# Fitting a nanobody to Killer protein

This site on Killer protein, from Enterobacteriaceae, mixes greasy side chains with charged groups and exposed backbone. A binder has to cover the nonpolar surface without stranding polar groups away from water. All structures and outcomes here are computed predictions rather than measurements, and real binding may differ.

Target: MIMNFRHKGLRDLFLLGKTSGVIPTQVKRLRHRLAVIDAACCLADIDMPGYRLHPLSGDRDGIWAISVSGNWRITFEFVNGDAYILDYEDYH

Starting nanobody: QLQLVESGGGLVQAGGSMRLSCAASGTIILYVMGWHRQAPGKQRELVAKIRRVRTKYDDSVKGRFTISRDNTKNTVYLQMNSLKVEDTAVYYCAAQEPSYNGPRYWGQGTQVTVSS

Numbering runs sequentially along each chain, without an antibody scheme. Each trial modifies the current lead, initially the starting nanobody.

## The CDR2 and CDR3 binding loops

Q: What does Lys56Trp do in the binder's CDR2?

A: The starting design cannot be placed reliably on the target, so the lysine's contacts are unknown. Predicted affinity decreases. The tryptophan variant's placement is also uncertain, leaving the loss unexplained.

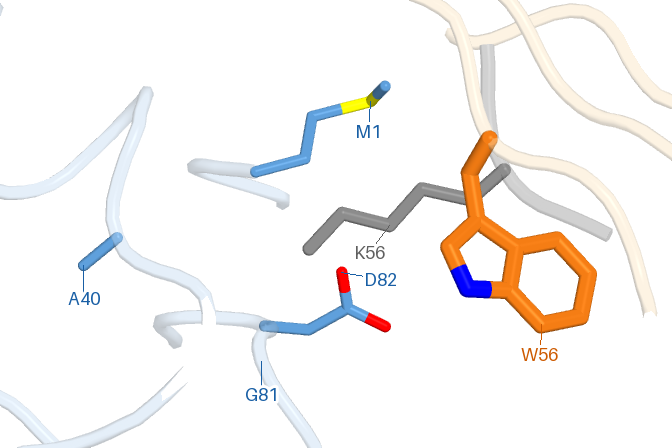
Lys56Trp, with the old side chain gray, the new one orange, and target residues including Met1 and Asp82 blue. These views use one predicted model apiece and draw its polar contacts as dashes; the text goes by what most predictions agree on, which may be fewer bonds.

Q: What about Arg54Ile in the same loop?

A: This removes a positive charge whose partners are unknown. Predicted affinity stays about level, and no clear binding arrangement emerges. Arginine stays.

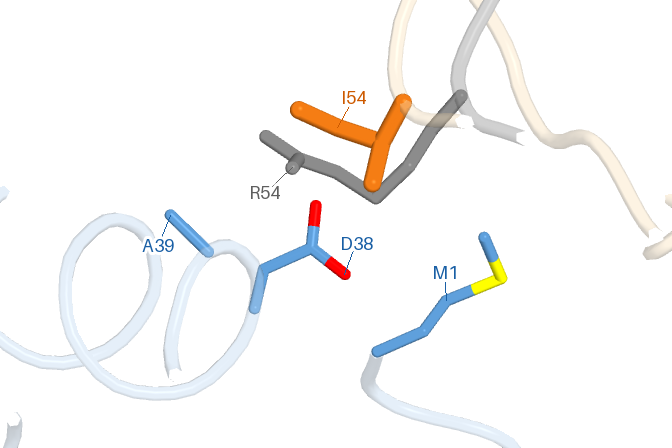
Arg54Ile beside target Met1, Asp38 and Ala39.

Q: How does Pro98Tyr fare in CDR3?

A: The proline has no assignable contacts. With tyrosine, the model finds binding less likely. Neither complex is dependable enough to show why.

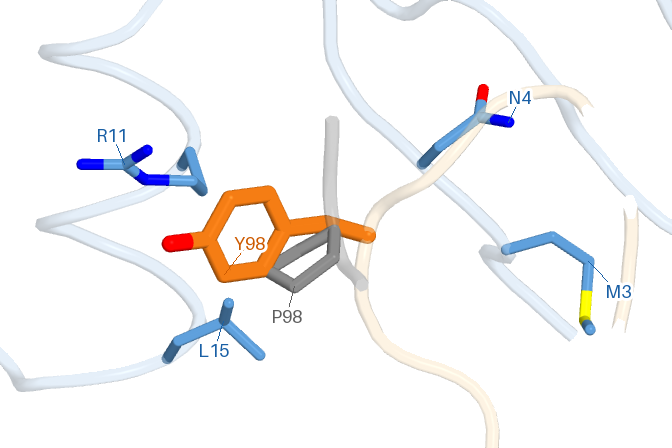
Pro98Tyr with target Met3, Asn4, Arg11 and Leu15.

Q: What happens with Lys56Gln?

A: A neutral amide replaces the lysine, whose partners remain undefined. Predicted affinity falls, again without a trustworthy structure to interpret.

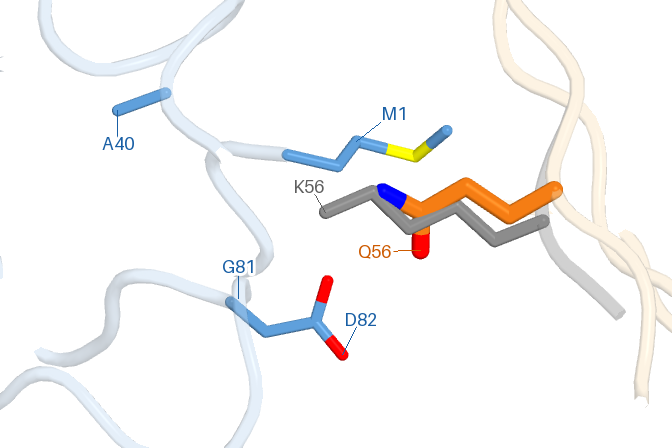
Lys56Gln near target Met1, Ala40 and Asp82.

Q: What is the effect of Glu97Met in CDR3?

A: An acid with no established contacts gives way to a nonpolar chain. The modelled likelihood of binding is essentially unchanged, and placement stays unresolved. The starting design remains the current lead.

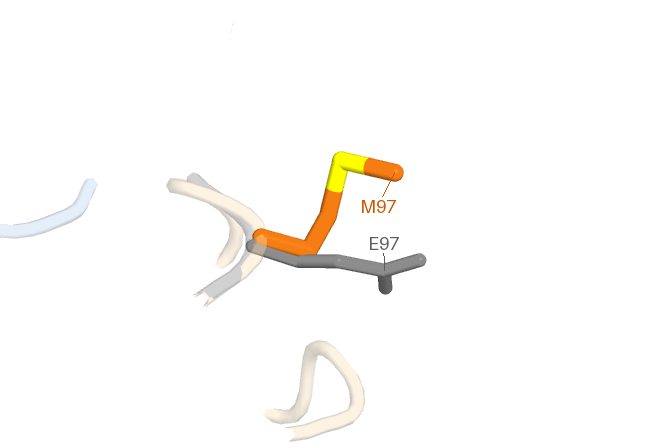
Glu97Met, with no target residue close enough to draw.

Q: And Pro98Met, one position along?

A: The rigid proline, with no known partners, becomes a flexible residue. Predicted affinity increases, making this the current lead. The complex is now well defined: binder Met98 nestles against target Ile2, Met3 and Leu15, and its backbone hydrogen-bonds to that of target Phe5. Methionine probably adapts to this greasy patch better than proline or bulky tyrosine.

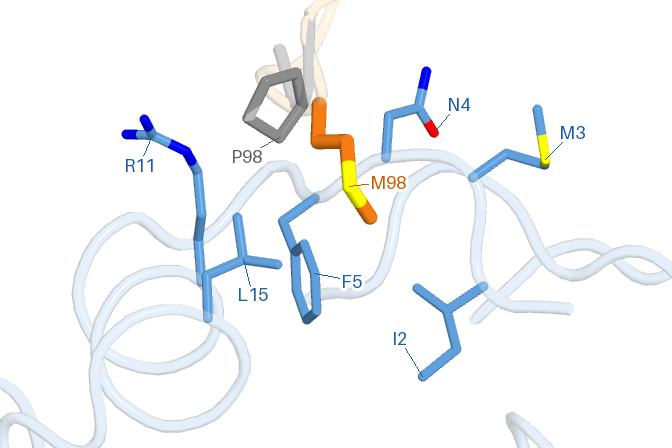
Pro98Met among target Ile2, Met3, Phe5 and Leu15.

Q: What does Lys56Ser do in this background?

A: The lysine now forms a salt bridge with target Asp82 and a hydrogen bond to the backbone of target Asn80. The serine variant is more likely to bind, by the model, and becomes the current lead. Serine only grazes target Met1, so new contacts do not explain the gain. Small size may suit this spot, consistent with the tryptophan and glutamine results, although those come from a different background.

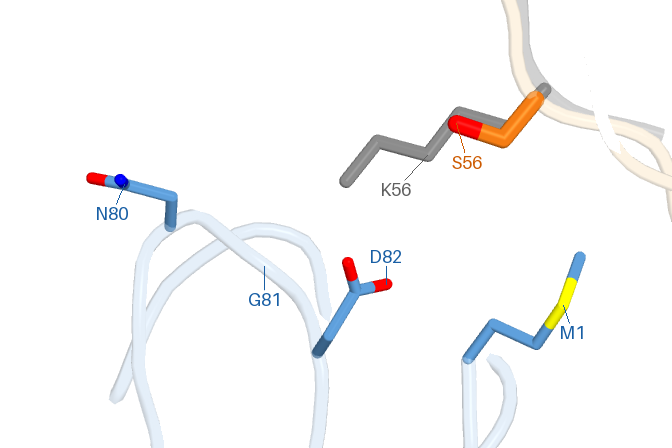
Lys56Ser with target Met1, Asn80 and Asp82.

## Around the target's N-terminal segment and adjoining helix

Q: How does Leu30Val fare in CDR1?

A: The leucine rests against target Leu15 and Leu16. Shortening it lowers predicted affinity. Valine only brushes the pair, suggesting that this nonpolar contact needs leucine's reach.

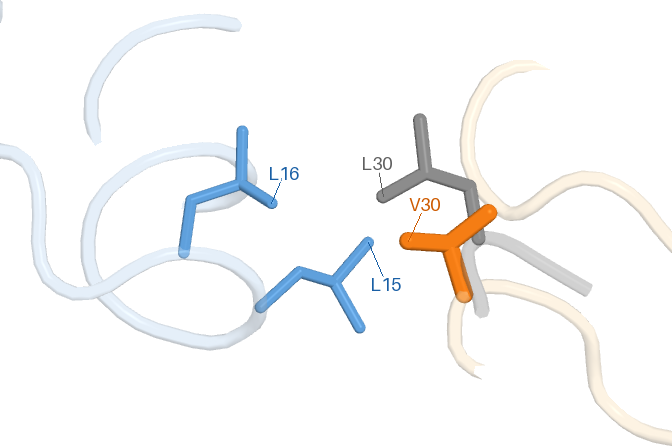
Leu30Val opposite target Leu15 and Leu16.

Q: What follows from Tyr100Glu in CDR3?

A: The tyrosine lies against target Arg6 and Ile85 and shares a backbone hydrogen bond with target Phe5. Predicted affinity holds roughly steady, and tyrosine is kept. In place of those contacts, the glutamate's backbone hydrogen-bonds to target Asn4, and binder Asn101 gains a bond to the same residue. These may offset the loss.

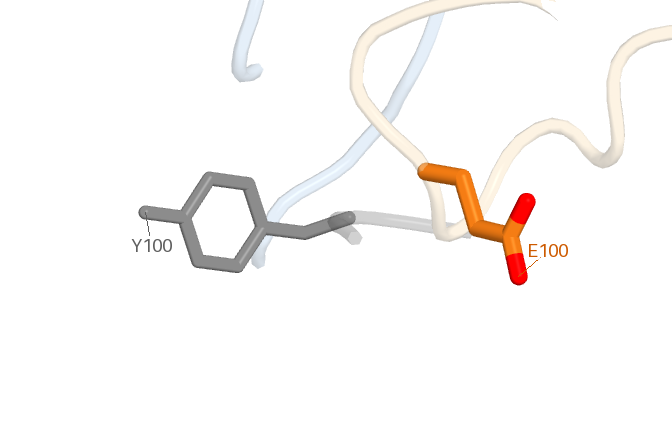
Tyr100Glu, with the old binder overlaid on the new pose and no target residue near enough to draw.

Q: What does Met98Tyr do?

A: The methionine contacts target Ile2, Met3 and Leu15 and pairs with the Phe5 backbone. Predicted affinity drops sharply, and the nanobody can no longer be placed reliably. Tyrosine offers the same backbone groups, so its broad, stiff ring is the likely difficulty.

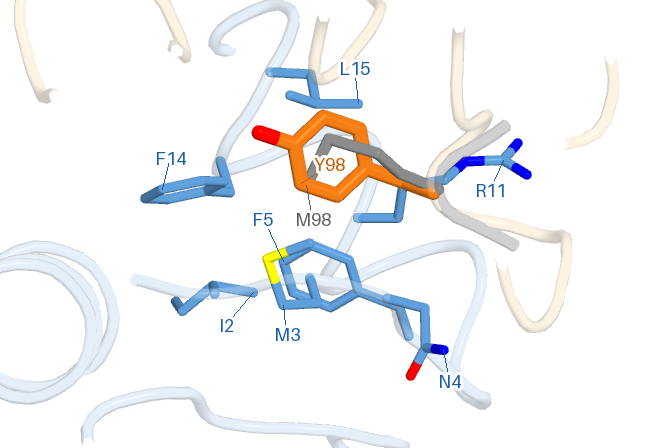
Met98Tyr among target Ile2, Met3, Phe5 and Leu15.

Q: What about Val32Asp in CDR1?

A: The valine sits against target Met3. By the model, the aspartate variant is far less likely to bind. It has no dependable arrangement, plausibly because burying a charge against methionine costs hydration and offers little in return.

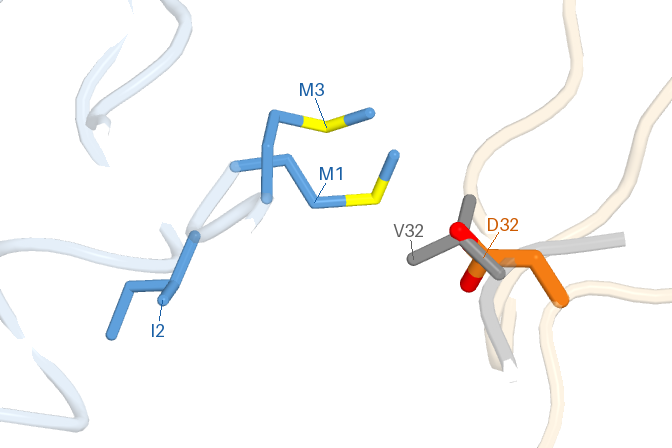
Val32Asp beside target Met1, Ile2 and Met3.

Q: How does Tyr100Arg compare with the current lead?

A: The tyrosine touches target Arg6 and Ile85 and bonds to the Phe5 backbone. Predicted affinity decreases. The arginine instead makes a backbone hydrogen bond to target Asn4, while binder Arg54 loses its contact with target Met1. Since glutamate is tolerated, repulsion from target Arg6 is a likelier cause than loss of the ring alone.

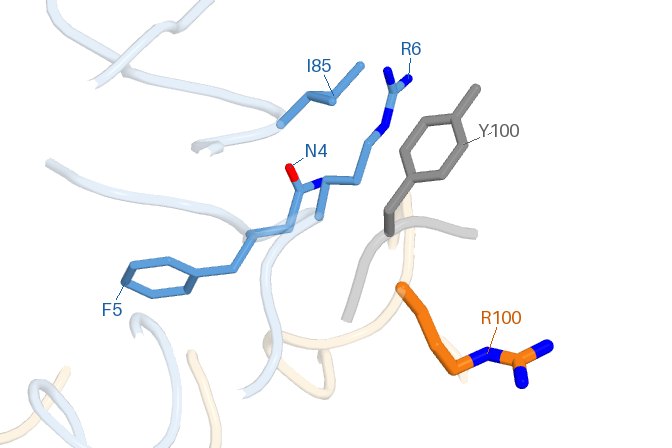
Tyr100Arg with target Asn4, Phe5, Arg6 and Ile85.

Q: What happens with Met98Pro, now that binder Ser56 is present?

A: The substitution removes the methionine that meets target Ile2, Met3, Phe5 and Leu15. A large fall in predicted affinity follows, and the complex becomes uncertain again. Proline lacks methionine's reach, and its constrained backbone may also hinder pairing with Phe5.

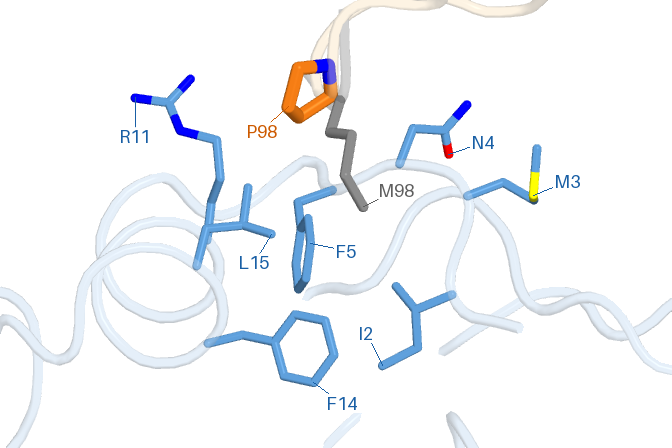
Met98Pro near target Ile2, Met3, Phe5 and Leu15.

## Near the target's charged side chains

Q: What is the effect of Lys49Ile in CDR2?

A: The lysine runs along target Met1 and Met3 and forms a salt bridge with target Asp82. The model rates binding much less likely and gives no reliable placement. Lysine probably serves twice, with its hydrocarbon stem and its charged tip, a combination that shorter, uncharged isoleucine cannot supply.

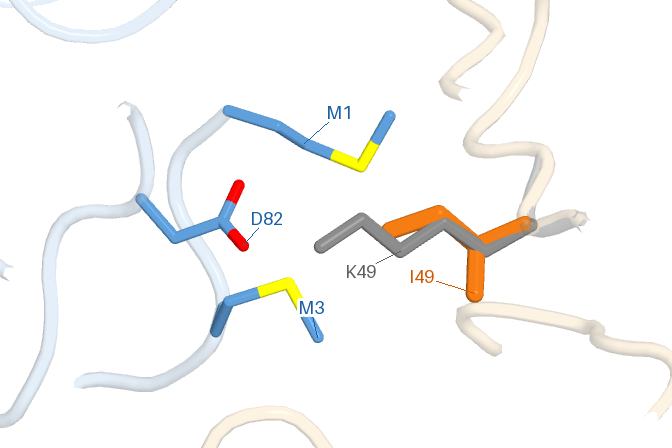
Lys49Ile, overlaid on the earlier design's pose, with target Met1, Met3 and Asp82.

Q: How does Ser99Tyr fare in CDR3?

A: The serine makes only glancing contact with target Asn4, Phe5 and Arg11. Predicted affinity decreases steeply, and the binding arrangement becomes unclear. The ring may crowd the adjacent backbone pairing, since light contact need not mean spare room.

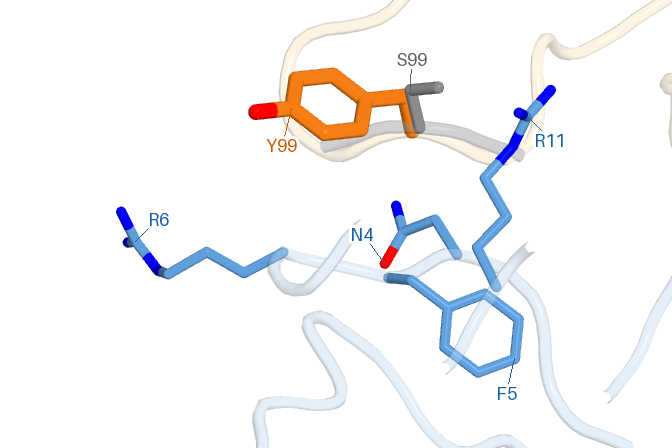
Ser99Tyr beside target Asn4, Phe5, Arg6 and Arg11.

Q: What does Arg51Gly do in CDR2?

A: The arginine leans on target Phe14 and forms a salt bridge with target Asp38. Predicted affinity increases greatly, and this variant becomes the current lead. Glycine itself just skims target Met1, but binder Ile29 now meets target Leu16, and binder Arg52 settles against Phe14. Removing bulk or freeing the backbone may let both loops sit more snugly.

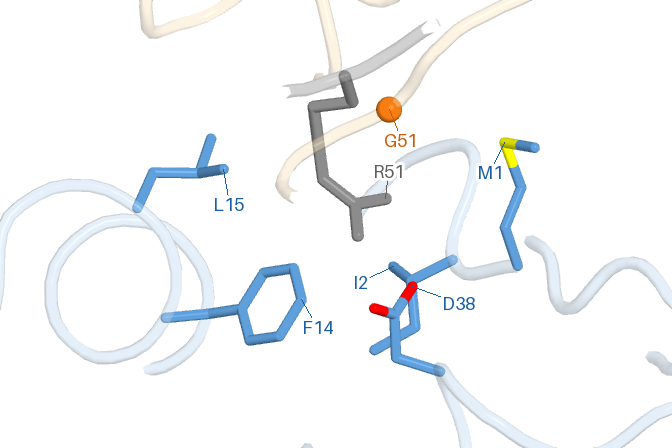
Arg51Gly with target Met1, Phe14, Leu15 and Asp38.

## The whole interface

The highest-ranked design is Arg51Gly+Lys56Ser+Pro98Met. It has a confidently predicted interface and, by the model, is far more likely to bind than the start.

Final nanobody: QLQLVESGGGLVQAGGSMRLSCAASGTIILYVMGWHRQAPGKQRELVAKIGRVRTSYDDSVKGRFTISRDNTKNTVYLQMNSLKVEDTAVYYCAAQEMSYNGPRYWGQGTQVTVSS

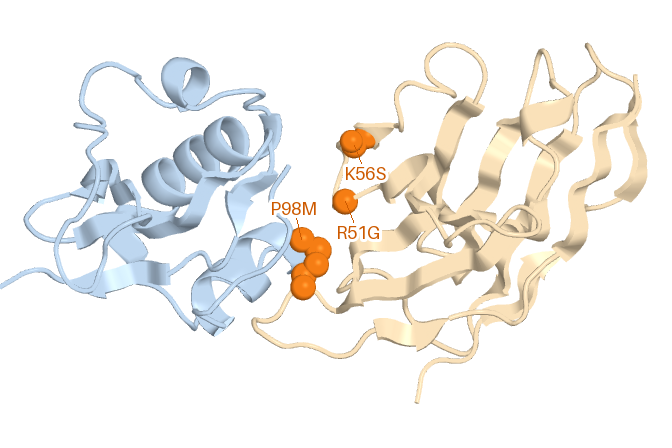
The final complex, with the target pale blue, the binder pale orange and side chains that differ from the start as orange spheres.

The predictions favor nonpolar cover for the target's Ile2, Met3, Leu15 and Leu16: flexible methionine at binder position 98, leucine's reach at 30 and valine at 32. Binder Met98 and Tyr100 pair with the backbone of target Phe5, while binder Lys49 spans the target's methionines to reach Asp82. Binder Ile29, Arg52 and Arg54 extend the interface, though no trial substitutes them in a well-defined complex.

Small residues are favored at binder positions 51, 56 and 99, even at the cost of salt bridges at the first two. The predictions argue against proline or tyrosine at 98, aspartate at 32, a shorter chain at 30, isoleucine at 49, a large ring at 99 and arginine at 100.